# Single changes in a nanobody against a Vibrionaceae transcriptional regulator

The target was a transcriptional regulator from Vibrionaceae: MTLDTWLVSISNWYEAKQYDQIETLETLLYSAPNSVWGPALTDDQSKAIACWLDGCLRVFEHTKYHNTKKAYQTLQYASAKLEVAAFNSAADIDIKDWCLKRLQHLTVLSLEFCNQQQDQSTWNKKAHSLIEMHVKLMASLSWNESLNSSNTPNLMSPH

The starting nanobody, numbered sequentially and not by an antibody scheme, was: ELQLVESGGGLVQAGGSLTVSCAASGRLFPMYAVGWSRQAPGKERELVAGITVADFPTYADTVKGRFTISRDNAKNTLYLQMNSLKPEDTAMYYCAAAPPLELERGVDYWGQGTQVTVSG

Modelled complex:
Amino acid sequence: MTLDTWLVSISNWYEAKQYDQIETLETLLYSAPNSVWGPALTDDQSKAIACWLDGCLRVFEHTKYHNTKKAYQTLQYASAKLEVAAFNSAADIDIKDWCLKRLQHLTVLSLEFCNQQQDQSTWNKKAHSLIEMHVKLMASLSWNESLNSSNTPNLMSPH
Amino acid sequence: ELQLVESGGGLVQAGGSLTVSCAASGRLFPMYAVGWSRQAPGKERELVAGITVADFPTYADTVKGRFTISRDNAKNTLYLQMNSLKPEDTAMYYCAAAPPLELERGVDYWGQGTQVTVSG
């Protein structure tokens, strides 16, 4: 599916106002072309990645009370795509920064979701894994920032 | 990073019309949901109109049919056309930008506001 065709399909989903038809939205999200996540920043790509994330969050909101497995899987899917975009060395720095900020927000949202579940033995394990992955991710970004800031003094370690 | 600057506020008589504008600076304007919030003296700030990253508008019930929101991503500009103004519409009007789906609860950027005063 081309980026243009995909954007039309997402727009049609919003216009149909069939928000309880979440399966159609899911099909569109998982069929999005790879150019949605960069590396180039165009007006269409900027709109597309934001529309894709909006859709993922709508799937999560729709499912979070009655299909907790799908709700969590949707947040994991979104986080994985944003992580790939944020660490793509060929990607535009503004897209990478935007993706990182959204990834950090998704981590908070995922932790809140885990803490709200009744089966805490299962969901506490997921929450601990999220925290560990987040710490490793932030450490990796500090290392990348040091390497990429060769023309800027790196006077202090990350705090 | 976005910077938001409102303009076009002023004094207008009841039943009149006014357009407020919000100029955004920054490359990522298309990646944010944007909208207009208002705050009257002694009241909480309320979202009156928003527009999604997919260009789909939403309105508070109190302004539906009277206000029209639009955005122009090529000009980095958000508009609010206000018709049939009432004294109850008197407020400071703020431009807001938020991550997708977060406009009501997670605004990242606010403008300074523009005053709209409806007399009569």

All structures and outcomes described here were computed, and remain predictions that no measurement has verified.

## Round 1: V53P

Val53, in the binder's CDR2, rested against the target's Ala50, Cys51 and Asp54. Changing it to proline was predicted to be unfavorable for binding. The variant could not be placed reliably on the target. Proline restricts the backbone and lacks valine's branching, and either difference may have spoiled the fit against this helical surface.

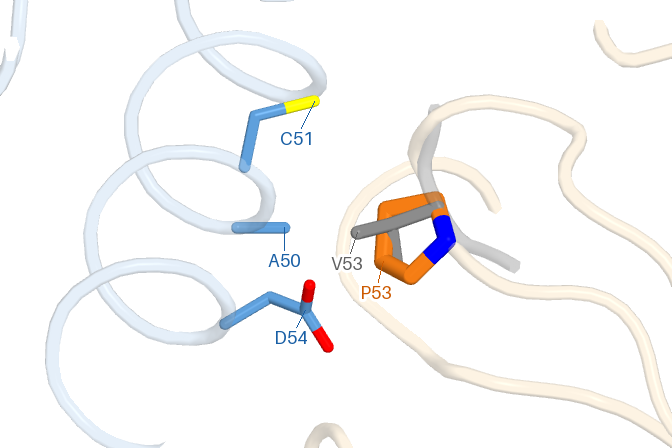
V53P beside target Ala50, Cys51 and Asp54, with the old side chain in gray, the new in orange and the target's residues in blue. Throughout, dashed lines are the polar contacts of just the one model drawn; only those that persist from model to model count as bonds in the text.

## Round 2: Y32F

Tyr32 in CDR1 lay against target Trp98, and phenylalanine removed only its hydroxyl. The prediction was that Y32F weakened binding. No dependable binding geometry emerged. The hydroxyl apparently mattered, although the contacts did not reveal why.

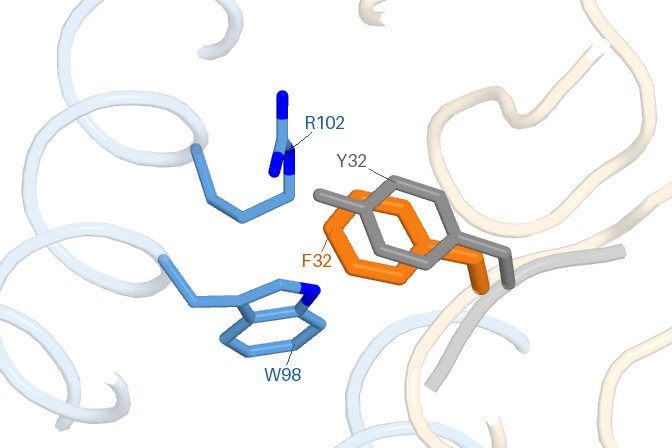
Y32F with target Trp98 and Arg102.

## Round 3: L101Y

Leu101 in CDR3, which touched target Leu57 and Arg58, became tyrosine. For this variant, predicted affinity rose, and it became the parent sequence.

Tyr101 kept both contacts, extended to target Asp54 and Glu61, and formed a backbone hydrogen bond with Asp54. The broad ring probably covered more of the helix, while its hydroxyl suited the charged surroundings.

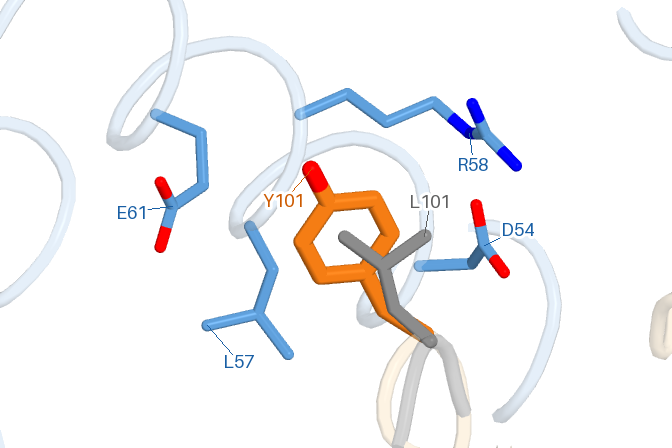
L101Y with target Asp54, Leu57, Arg58 and Glu61.

## Round 4: A54I

Isoleucine replaced Ala54 of CDR2, which sat against target Tyr14. With the parent sequence as the baseline, A54I sharply lowered predicted affinity. Ile54 reached target Cys51 as well as Tyr14, but the binder's Phe56 lost its own contact with Tyr14. The branched side chain likely crowded a space suited to a methyl group.

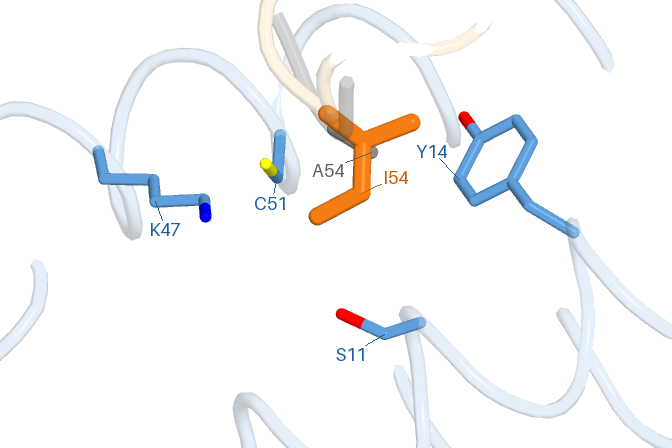
A54I with target Ser11, Tyr14, Lys47 and Cys51.

## Round 5: Y32V

The binder's Tyr32, a partner of target Trp98, was changed to valine. The predicted effect was strongly unfavorable, and no trustworthy complex was obtained. Since phenylalanine had cost less, the aromatic ring probably offered Trp98 a surface that the short valine could not.

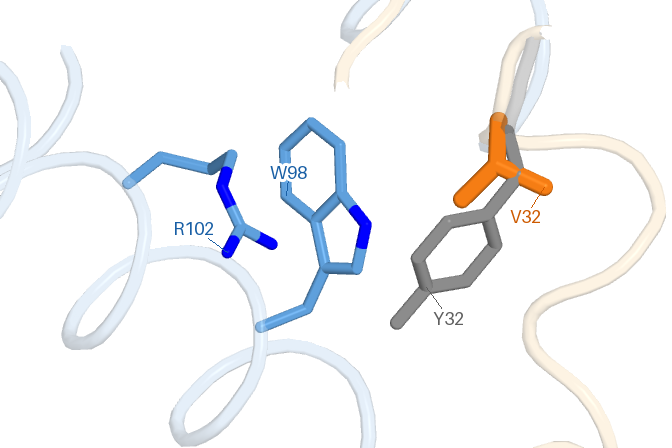
Y32V laid onto the earlier design's pose, with target Trp98 and Arg102.

## Round 6: P100Y

Pro100 in CDR3, nestled among target Ala50, Asp54 and Trp98, became tyrosine. The model suggested that P100Y weakened binding.

Tyr100 only grazed target Asp54 and Leu57, and the nanobody shifted. New contacts formed elsewhere, but binder Ala54 and Phe56 both left target Tyr14. Compact, rigid proline seemed to seat the loop where a large ring could not fit.

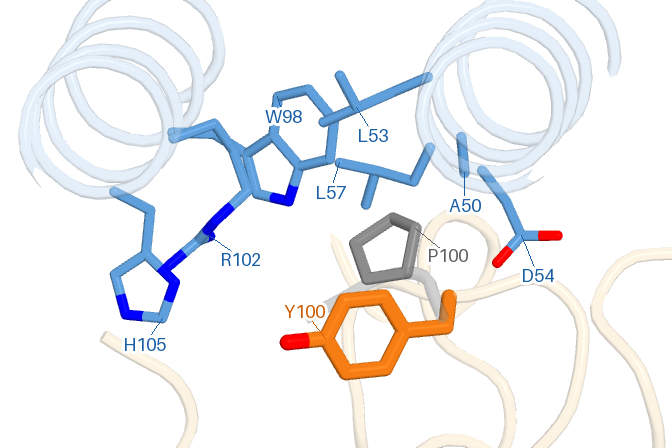
P100Y with target residues including Ala50, Asp54, Leu57 and Trp98.

## Round 7: D55R

Asp55 in CDR2 formed a salt bridge with target Lys47, and arginine reversed its charge. For this variant, computed affinity fell far below that of the parent sequence. Its position on the target was uncertain, but replacing an attraction to lysine with a repulsion was a plausible cause.

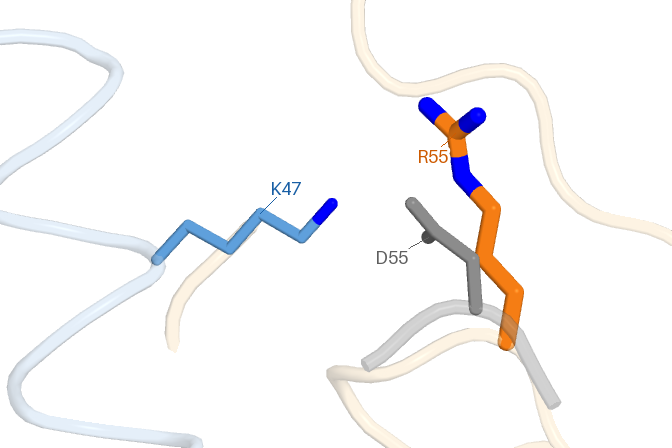
D55R with target Lys47.

## Round 8: Y101R

Arginine replaced the binder's Tyr101, which spanned target Asp54, Leu57, Arg58 and Glu61. Against the parent sequence, Y101R greatly lowered modelled affinity.

Arg101 lost the Glu61 contact and brought a positive charge near Arg58, which probably repelled it despite the acidic residues nearby. A salt bridge between binder Glu1 and target Lys101 also disappeared.

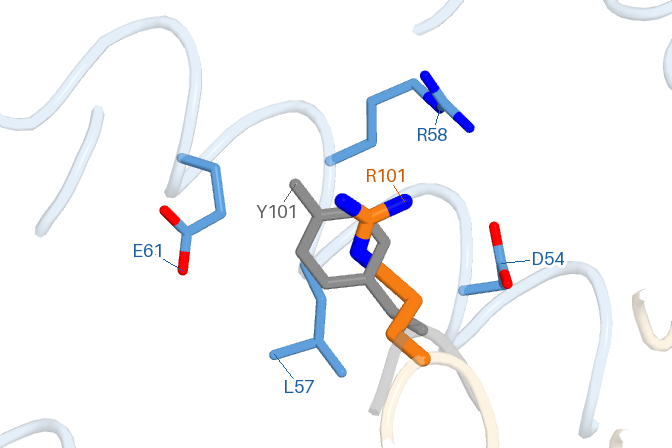
Y101R with target Asp54, Leu57, Arg58 and Glu61.

## Round 9: Y101W

The same tyrosine, lying along the target helix from Asp54 to Glu61, was exchanged for tryptophan. This change was computed to be unfavorable. Trp101 kept the backbone hydrogen bond to Asp54 but no longer packed against that residue, and the binder's Glu1 bridge was lost. The larger double ring may have fitted the helix less closely.

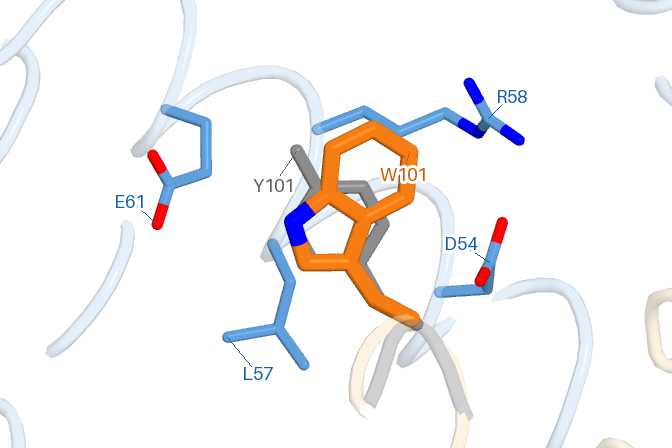
Y101W with target Asp54, Leu57, Arg58 and Glu61.

## Round 10: R27L

Arg27 in CDR1, which formed salt bridges with target Asp92 and Asp94, became leucine. The expectation from the model was that R27L weakened binding. Leu27 still touched Asp94, but both bridges were gone, as was that of binder Glu1. This acidic patch likely preferred a positive partner to a hydrocarbon.

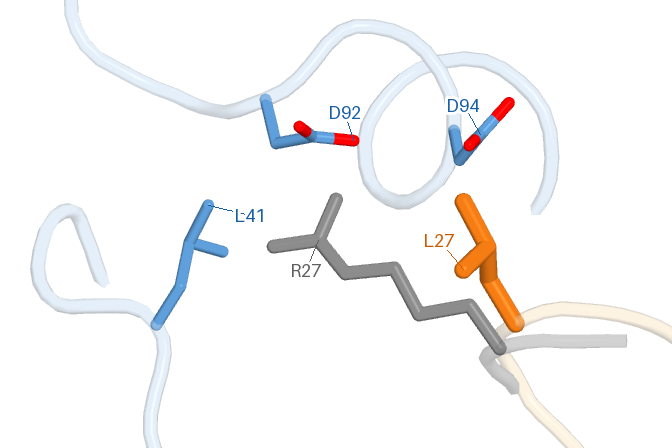
R27L with target Leu41, Asp92 and Asp94.

## Round 11: D55A

Alanine removed the carboxylate through which binder Asp55 paired with target Lys47. For the D55A variant, predicted affinity fell. Ala55 made no lasting contact, and the binder's Glu1 bridge was again absent. Removing the charge cost less than reversing it, consistent with an electrostatic role for this position.

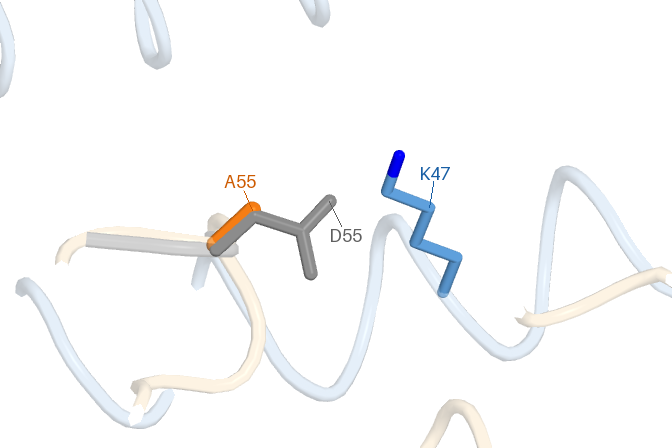
D55A with target Lys47.

## Round 12: P99R

Pro99 in CDR3, which leaned on target Arg102, was changed to arginine. Relative to the parent sequence, P99R lowered expected affinity steeply. The model found no convincing way to seat the variant. A positive charge beside Arg102 and the loss of proline's restraint on the loop may both have contributed.

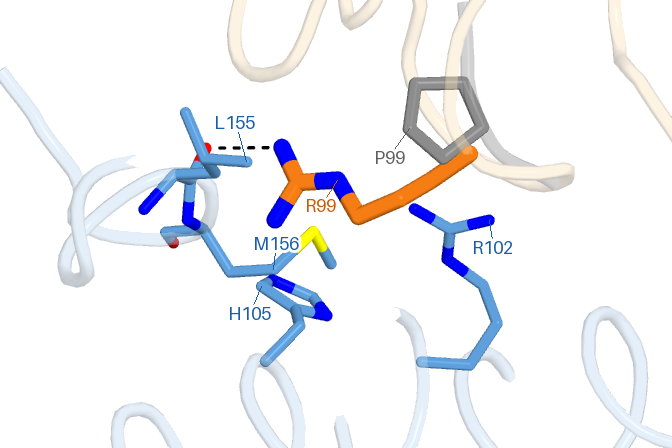
P99R with target Arg102, His105, Leu155 and Met156.

## Round 13: P99Q

Neutral glutamine next replaced the same proline beside target Arg102. The predicted effect on binding was unfavorable, though less so than with arginine.

Gln99 touched and hydrogen-bonded to both Arg102 and His105 of the target. Meanwhile, binder Phe56 traded target Lys17 for Glu15, and binder Glu1 lost its bridge. The new hydrogen bonds apparently did not make up for proline's shaping of the loop.

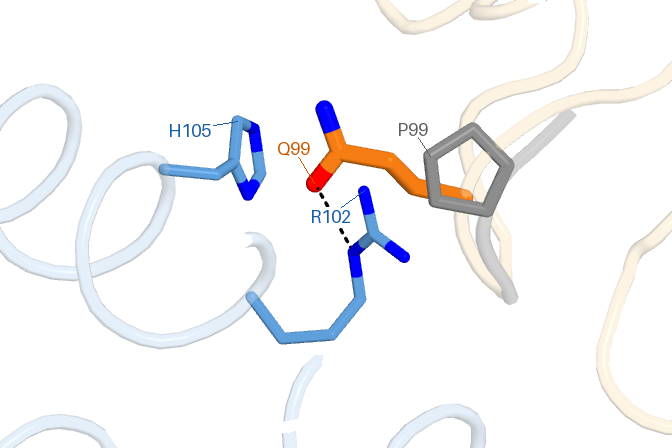
P99Q with target Arg102 and His105.

## Round 14: Y32H

Histidine took the place of binder Tyr32 against target Trp98. The calculation indicated that Y32H weakened binding. His32 scarcely reached Trp98, suggesting that its smaller, more polar ring was a poor substitute. Both aromatic replacements nevertheless cost less than valine.

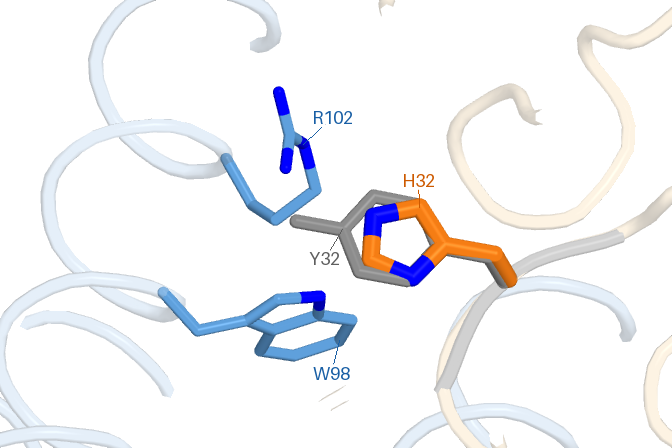
Y32H with target Trp98 and Arg102.

## Round 15: L28F

Leu28 in CDR1, in contact with target Asp94 and Trp98, became phenylalanine. For this variant, modelled affinity dropped below that of the parent sequence.

Phe28 kept Asp94 and reached target Leu41 but lost Trp98, possibly the more valuable partner. The binder's Glu1 bridge vanished too, although its loss after such varied changes made it a doubtful explanation.

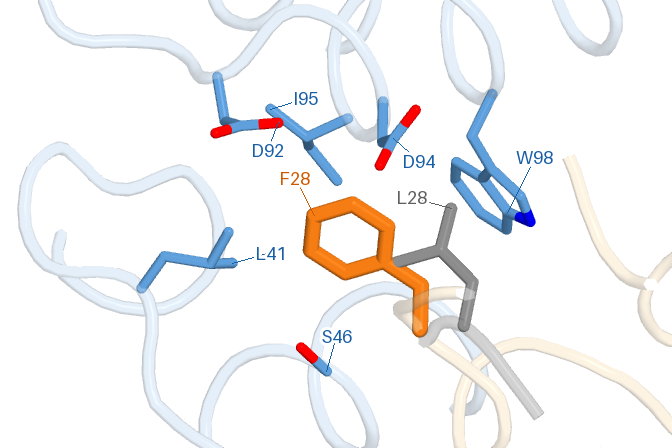
L28F with target residues including Leu41, Asp94 and Trp98.

## Round 16: F56S

Serine replaced Phe56 of CDR2, which lay against target Tyr14, Lys17 and Tyr19. With the parent sequence as the baseline, F56S raised predicted affinity, and it was carried forward alongside L101Y.

Ser56 still touched Tyr14 and now hydrogen-bonded to Lys17 and Tyr19. Although lined with aromatic rings, this site offered polar partners, which a small hydroxyl side chain probably satisfied better than a phenyl group.

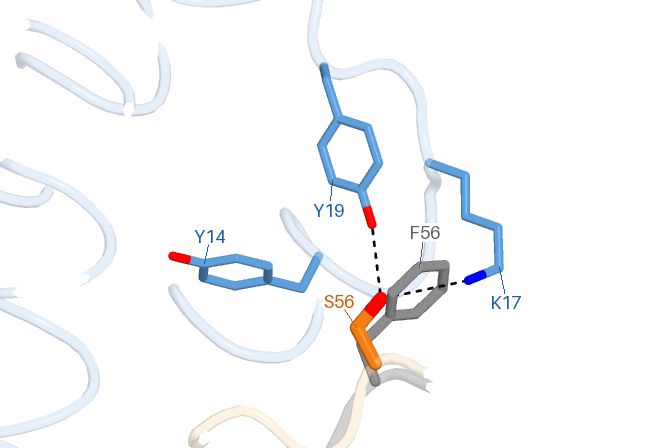
F56S with target Tyr14, Lys17 and Tyr19.

## Round 17: G106R

Gly106 in CDR3, which had no persistent contact with the target, became arginine. The change was predicted to be favorable and was kept. Arg106 only brushed target His105, so the contacts did not explain the gain. Replacing a flexible glycine may have steadied the loop.

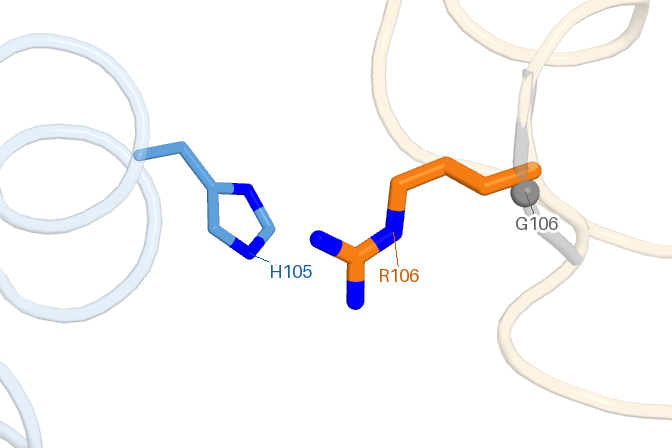
G106R with target His105.

## The resulting design

The best design combined L101Y, F56S and G106R. It had a confidently modelled interface and was predicted to bind far better than the starting nanobody.

Its sequence was: ELQLVESGGGLVQAGGSLTVSCAASGRLFPMYAVGWSRQAPGKERELVAGITVADSPTYADTVKGRFTISRDNAKNTLYLQMNSLKPEDTAMYYCAAAPPYELERRVDYWGQGTQVTVSG

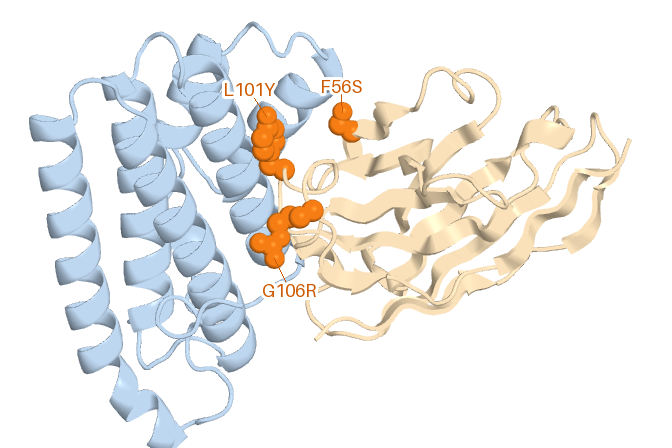
The final complex, with the target in pale blue, the binder in pale orange and the side chains changed by F56S, L101Y and G106R as orange spheres.

## What the target wants from a binder

Along the target's helical surface from Ala50 to Glu61, the predictions favored close packing by binder Val53, Pro100 and Tyr101, with tyrosine preferred over leucine, tryptophan and arginine. Around target Trp98 they favored the aliphatic Leu28 and aromatic Tyr32, and beside target Arg102 the rigid Pro99. Near target Tyr14 they favored small residues: alanine at 54 and a hydrogen-bonding serine at 56.

Complementary charges completed the modelled interface, with binder Arg27 facing target Asp92 and Asp94, and binder Asp55 facing target Lys47. Binder Arg105 also paired with target Glu61, and binder Met31 joined the packing around Trp98, though neither was varied. Arginine was preferred to glycine at 106 for unclear reasons.

The predictions argued against positive charges facing target Lys47, Arg58 or Arg102, and against giving up the salt bridges at binder positions 27 and 55. They also disfavored added bulk at 28, 54 or 100, proline at 53, and the replacement of either Pro99 or Pro100, even where new contacts appeared.